Single changes to a minibinder against a SUKH-3 immunity protein

The binder covered a surface of beta strands and adjoining loops on the SUKH-3 immunity protein of a toxin-antitoxin system, where aromatic and aliphatic side chains lay among acidic ones. No affinity measurements support the outcomes below; they and the structures are all predictions.

Target sequence, possibly one domain of the protein: MAVVPVEPRPLNDAERAVLEYLLQADFAGASALRGQVGRAEVVATWGAGSVSVDLRVRGLEQRPASQSALAPVGALVYGDRGEYVGELLLWTDGGTALSALEYAWVTDEMPTSLPSVDRFRRTVD

Starting binder, 81 residues: RNYQNLTKEEYLALSLKEKRVELVLRAIEKVKGIKADFDTVDPEDLVDAIEAAGYDVDKEALENMTPEEKREFLVDEYVLN

The predicted pose of the binder on its target:
Amino acid sequence: MAVVPVEPRPLNDAERAVLEYLLQADFAGASALRGQVGRAEVVATWGAGSVSVDLRVRGLEQRPASQSALAPVGALVYGDRGEYVGELLLWTDGGTALSALEYAWVTDEMPTSLPSVDRFRRTVD
Amino acid sequence: RNYQNLTKEEYLALSLKEKRVELVLRAIEKVKGIKADFDTVDPEDLVDAIEAAGYDVDKEALENMTPEEKREFLVDEYVLN
Repeated sequence: MAVVPVEPRPLNDAERAVLEYLLQADFAGASALRGQVGRAEVVATWGAGSVSVDLRVRGLEQRPASQSALAPVGALVYGDRGEYVGELLLWTDGGTALSALEYAWVTDEMPTSLPSVDRFRRTVD
Repeated sequence: RNYQNLTKEEYLALSLKEKRVELVLRAIEKVKGIKADFDTVDPEDLVDAIEAAGYDVDKEALENMTPEEKREFLVDEYVLN
């Protein structure tokens, strides 16, 4: 899967809704990450047609040696018949800066839209 | 393999099969509140997760398999299509 740069843009409504939903969870660092949502920009996708995106937060310094880390939150996604489809995952730079929103799937075809939050079961590690 | 020890670049280099297996294990952990690893997960927990995803598992096919064979069969038949 190849990361494809795009012209930086603000989050669209679906992306913001998913991030806000995930960041309502009670985990260490959640409050700081919530404060970044309004400054987040999409800067790449994870392949043509992918809804998984890399994020950059305006006004935060990129750490040169930052390591990707999953936030200790996710959402299990279910389809119309209750079948498990995949998971929404939030990537951070060292737990301190939003760095990607991923929709990972177990079905045969890559999803081309983010699911609505009524399809989620949010989990906290 | 544990996502927490991978960079995003290493994670993106995983095969689609490897990512799907990890997603199933994460679902087991979240639903059952246990640690799940492919090499040690109880095949019954895999069956439960797969059935929760809407599949009917062929349990007769499993009767003569070792736990390792069951894990491979379940992933190949229901997760990796």

The target's strands contributed L76, L89, W91, A104 and W105 to the site, along with the acids D54, E87 and E102. Its loops added W46, Y84, V106, T107, D108 and D125. The binder faced this surface mainly with its first two helices. Each mutant made one change to the incumbent, the best design up to that point, and was compared with it.

Mutant 1. L23R put a charged side chain into binder helix 2, where the leucine had packed against target A104, W105 and V106 and made a backbone hydrogen bond to Y84. The calculation disfavored the mutant, and the starting design remained the incumbent. No reliable placement on the target emerged, so new contacts could not be assigned. Arginine was probably too long and too polar for this largely nonpolar patch.

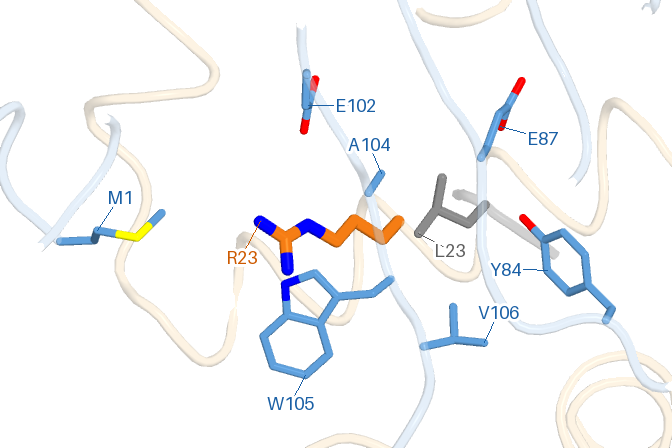
L23R near target Y84, A104, W105 and V106, with the old side chain in gray, the new one in orange and target residues in blue. Dashes in these pictures mark polar contacts in a single prediction; the text counts only contacts that most of the models share.

Mutant 2. L80P altered the binder's C-terminal loop, where the leucine had made no consistent contact with the target. This change was favored by the calculation and was carried forward. P80 packed against target D108. Because the proline ring restricts the backbone, it may have steadied the end of the chain beside that target loop.

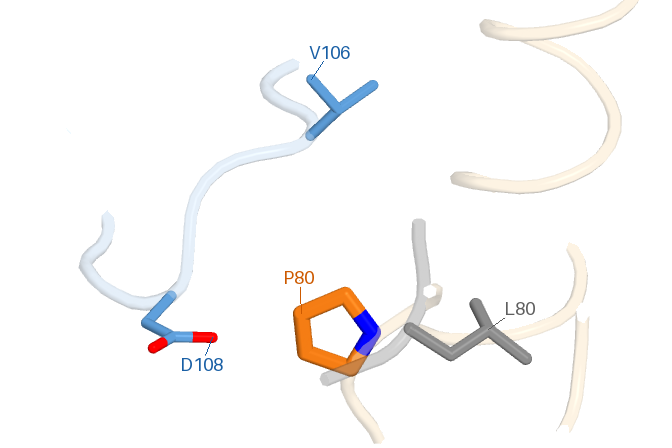
L80P with target V106 and D108.

Mutant 3. K8V shortened a side chain in binder helix 1 that had lain against target W46 and W91 and formed a salt bridge with D54. It was disfavored, and K8 stayed. Valine only grazed target S68 and W91. Lysine seemed to do two jobs here, covering aromatic rings with its hydrocarbon stem and meeting an acid with its charged tip, and valine lacked both the reach and the charge.

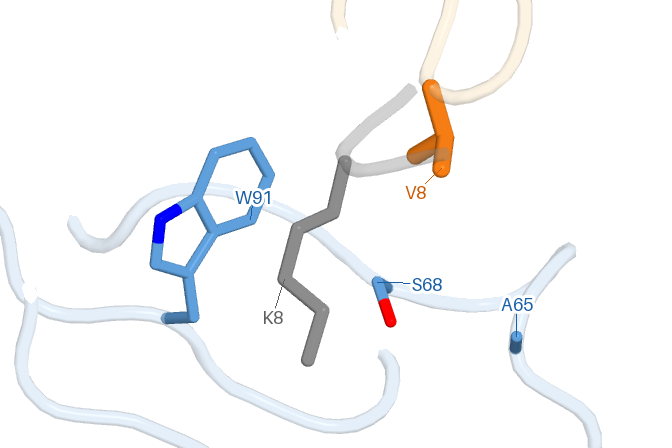
K8V with target A65, S68 and W91.

Mutant 4. A27T enlarged a residue of binder helix 2 that had rested on target Y84. The calculation strongly disfavored it, and the change was dropped. The complex could not be modelled with confidence, leaving no contacts to explain the result. Threonine branches at its beta carbon, which may have strained the helix or crowded the tyrosine close to the binder's backbone.

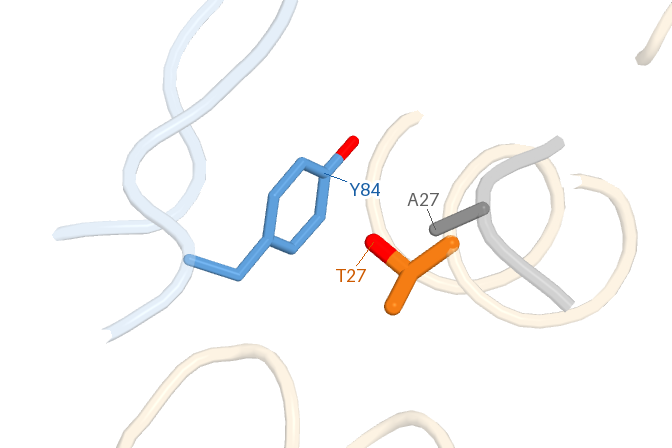
A27T beside target Y84.

Mutant 5. R20H replaced an arginine in binder helix 2 that had packed against target W105 and V106 and hydrogen-bonded to the backbone of T107. The mutant was disfavored and set aside. Histidine still touched V106 and bonded to the backbone of W105, but the W105 packing and the T107 bond were gone. The shorter, mostly neutral side chain probably fitted this stretch of the target less well.

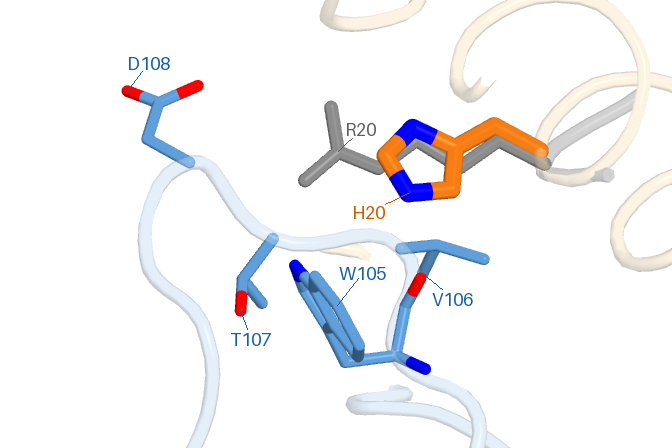
R20H with target W105, V106, T107 and D108.

Mutant 6. K30Q removed a charge farther along binder helix 2, where the lysine had touched target T123 and formed a salt bridge with D125. The calculation had no clear preference, so the incumbent stood. Glutamine packed against target L76 and T123, while binder R26 took up a salt bridge with D125. That rearrangement may have compensated for the missing lysine.

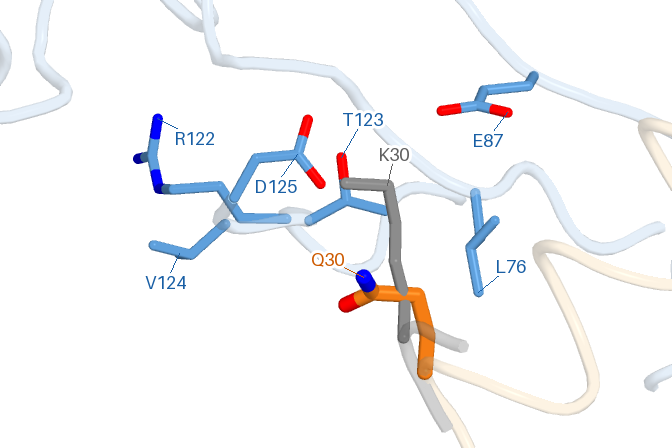
K30Q with target L76, E87, T123 and D125.

Mutant 7. K19F introduced an aromatic ring into binder helix 2. The lysine had paired with target E102 in the starting model, although in the incumbent it only brushed target M1. The calculation disfavored the change, and K19 was kept. Phenylalanine packed against target A104, and binder Y3 and Y55 gained hydrogen bonds to target E87 and D108, respectively. However, binder L16 lost target W105, and binder R20 lost V106 and T107. Fitting the ring apparently disturbed neighboring contacts worth more than the new ones.

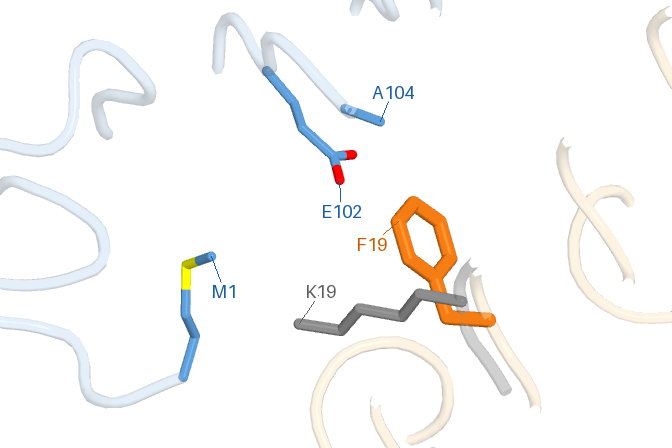
K19F with target M1, E102 and A104.

Mutant 8. Y11V reduced a large side chain in binder helix 1 that had contacted target W46, W91 and E102, with a hydrogen bond to the last. Strongly favored by the calculation, this mutant became the incumbent, now carrying L80P and Y11V. Valine itself touched only W91. Elsewhere, binder Y3 gained packing against target L89 and a hydrogen bond to E102, and binder L12 bonded backbone to backbone with target M1. The smaller residue probably let the binder's N-terminal region settle more closely, with Y3 taking over as a partner for E102.

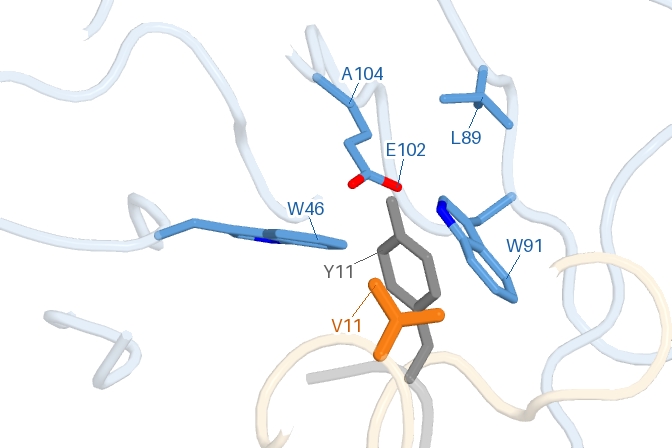
Y11V with target W46, L89, W91 and E102.

Mutant 9. P80R exchanged the proline in the binder's C-terminal loop, which had rested against target D108. The change was strongly disfavored, and proline was retained. Arginine found no lasting contact, even though its charge complemented that of D108. Leucine had also failed to engage the target here, which suggested that the shape of the backbone mattered more than side-chain length or charge.

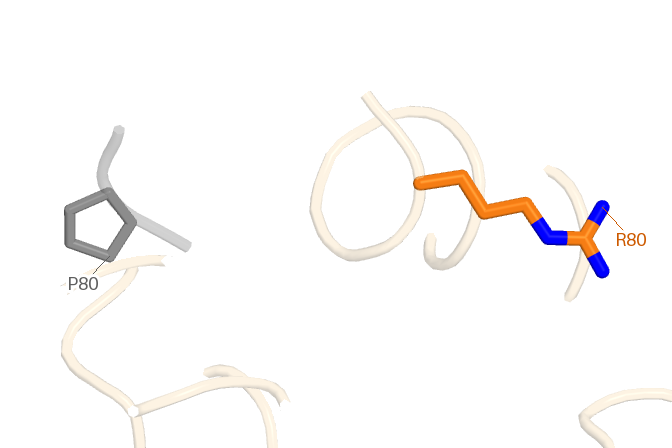
P80R, with no target residue close enough to be drawn.

Mutant 10. L23N placed a small amide in binder helix 2, where leucine had covered target A104, W105 and V106 and bonded through its backbone to Y84. The calculation strongly disfavored this mutant, leaving the incumbent in place. Asparagine touched A104 and W105 and bonded to the W105 backbone, but lost V106 and Y84. Binder Y3 also lost target L89 and E102, and binder R20 lost V106. New contacts from binder K8, V11 and L14 to target S99, W46 and M1, respectively, did not make up the difference. Together with L23R, the result pointed to a need for nonpolar bulk at this position.

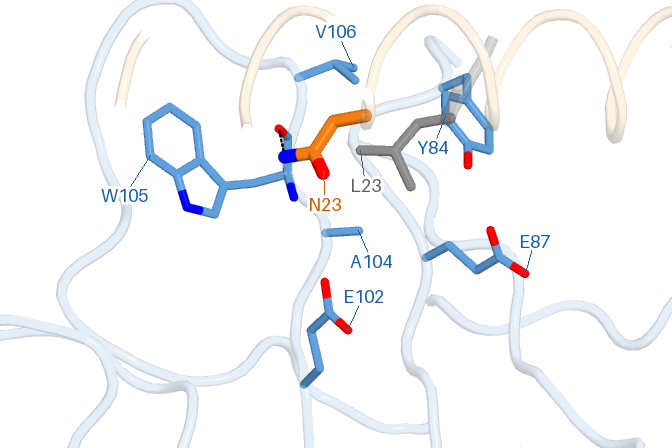
L23N with target Y84, A104, W105 and V106.

Mutant 11. R26N shortened and neutralized a residue in binder helix 2 that had packed against target E87 and formed a salt bridge with it. It was disfavored by the calculation and was not kept. Asparagine hydrogen-bonded to E87, and binder K30 gained a hydrogen bond to target T123. These neutral bonds were probably an incomplete substitute for the charge pairing and packing of arginine.

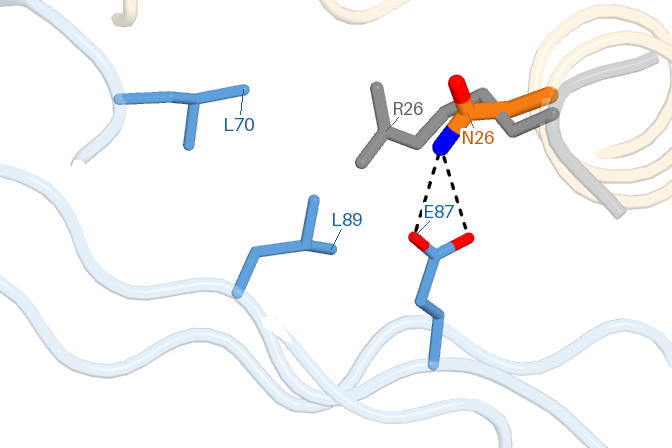
R26N with target L70, E87 and L89.

Mutant 12. V31E added an acid to binder helix 2, where valine had made only glancing contact with target L76, Y78 and R121. The mutant came out about level with the incumbent, so V31 stayed. Glutamate packed against L76, hydrogen-bonded to Y78 and formed a salt bridge with R121. Binder T7 also reached target S66, and binder K30 reached L76. The added contacts did not explain the flat result, though the cost of stripping water from charged groups may have offset them.

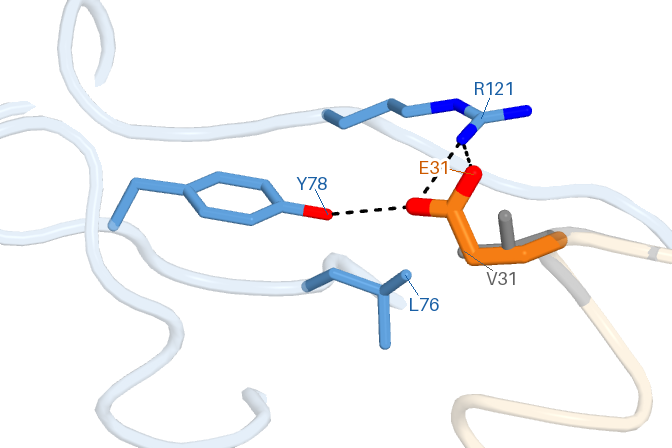
V31E with target L76, Y78 and R121.

Mutant 13. K19S cut back the lysine in binder helix 2, which in this incumbent formed a salt bridge with target E102. The calculation strongly disfavored the change, and it was discarded. No trustworthy bound arrangement was obtained. Since neither serine nor phenylalanine had matched lysine, a long, positive side chain near E102 seemed the likely requirement.

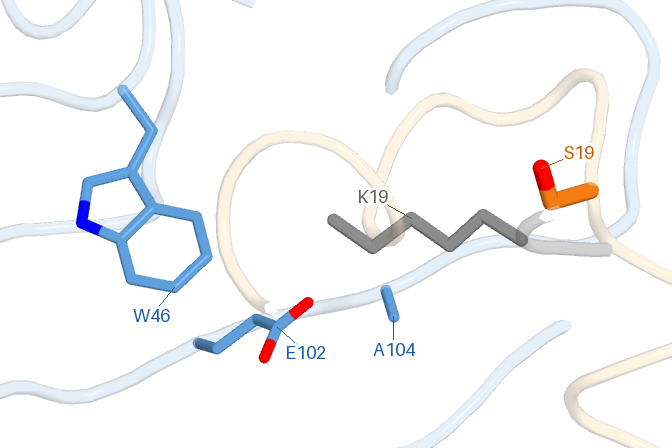
K19S with target W46, E102 and A104.

Mutant 14. A27Q lengthened the residue in binder helix 2 that had sat against target Y84. The calculation favored it, and A27Q joined L80P and Y11V in the incumbent. Glutamine kept the Y84 contact, and binder K30 gained packing against target L76. Unlike threonine, glutamine is unbranched at the beta carbon and is well tolerated in helices. The contrast suggested that this position had room for a larger residue, provided the bulk lay away from the backbone.

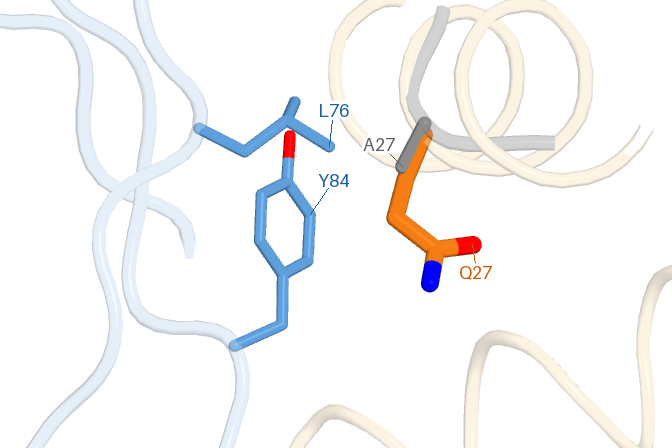
A27Q with target L76 and Y84.

Mutant 15. R20Q put a neutral amide in binder helix 2, where arginine had lain along target W105 and V106 and bonded to the T107 backbone. This mutant was strongly disfavored, and R20 remained. Glutamine hydrogen-bonded to the backbones of W105 and T107 and touched V106, while binder Y3 gained contact with target L70. Like histidine, it gave up the W105 packing and the full positive charge. Backbone hydrogen bonds alone therefore seemed insufficient, and arginine's reach and charge may have suited this acidic surface.

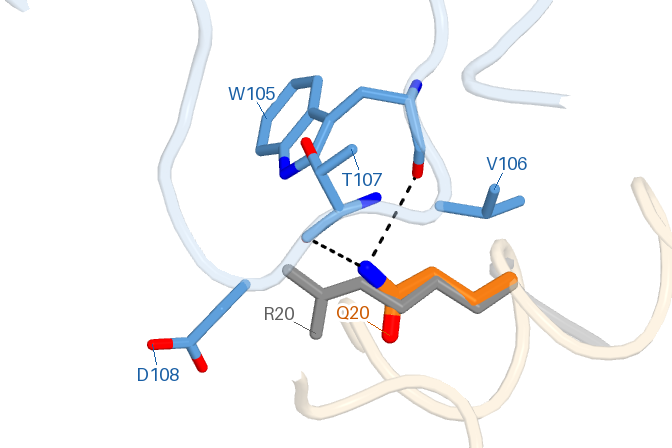
R20Q with target W105, V106, T107 and D108.

Mutant 16. L16M swapped one nonpolar side chain for another in binder helix 2, where leucine had leaned on target W105. The calculation neither favored nor disfavored it appreciably, and the incumbent was unchanged. Methionine kept the W105 contact, while binder R20 lost its own packing on W105 and gained a hydrogen bond to the target's V106 backbone. Either side chain appeared able to cover the tryptophan, and R20 apparently could shift its contacts at little cost.

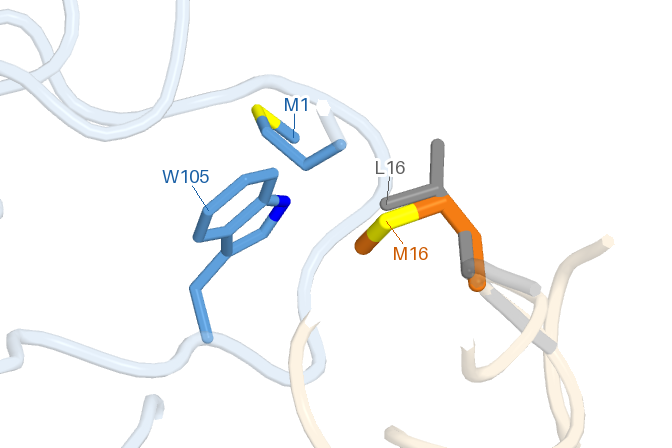
L16M with target M1 and W105.

The best design overall was mutant 14, which carried Y11V, A27Q and L80P. The calculation strongly favored it over the starting design, and its interface was predicted with confidence.

Final binder: RNYQNLTKEEVLALSLKEKRVELVLRQIEKVKGIKADFDTVDPEDLVDAIEAAGYDVDKEALENMTPEEKREFLVDEYVPN

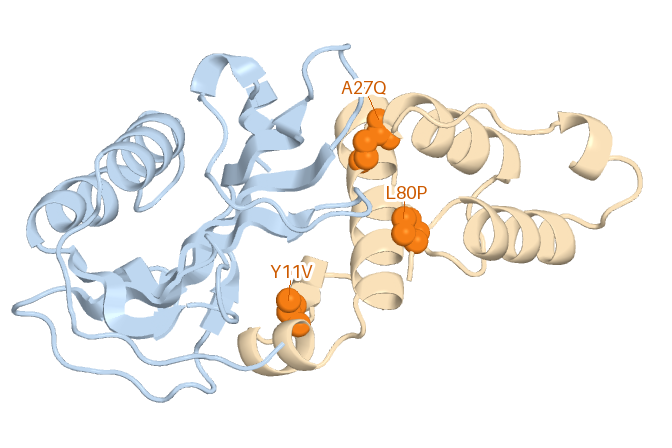
The final complex, with the target in pale blue, the binder in pale orange and the side chains changed by Y11V, A27Q and L80P as orange spheres.

Taken together, the predictions favored a binder whose second helix laid nonpolar side chains on the target's A104 to V106 stretch, with leucine at binder position 23 and leucine or methionine at 16. Around these they favored long, positive binder residues: K8 across target W46 and W91 to D54, K19 at E102, R26 at E87, and R20 along W105 to T107. Binder positions 30 and 31 were more tolerant, as removing or adding a salt bridge there made little difference.

The predictions also preferred a compact valine at binder position 11 against target W91, with binder Y3 reaching L89 and E102, along with glutamine at 27 against target Y84 and proline at 80 against target D108. They weighed against polar or charged residues at 23, beta-branched threonine at 27, arginine at 80, and shorter, neutral replacements for K8, K19, R20 or R26, even where those brought new hydrogen bonds.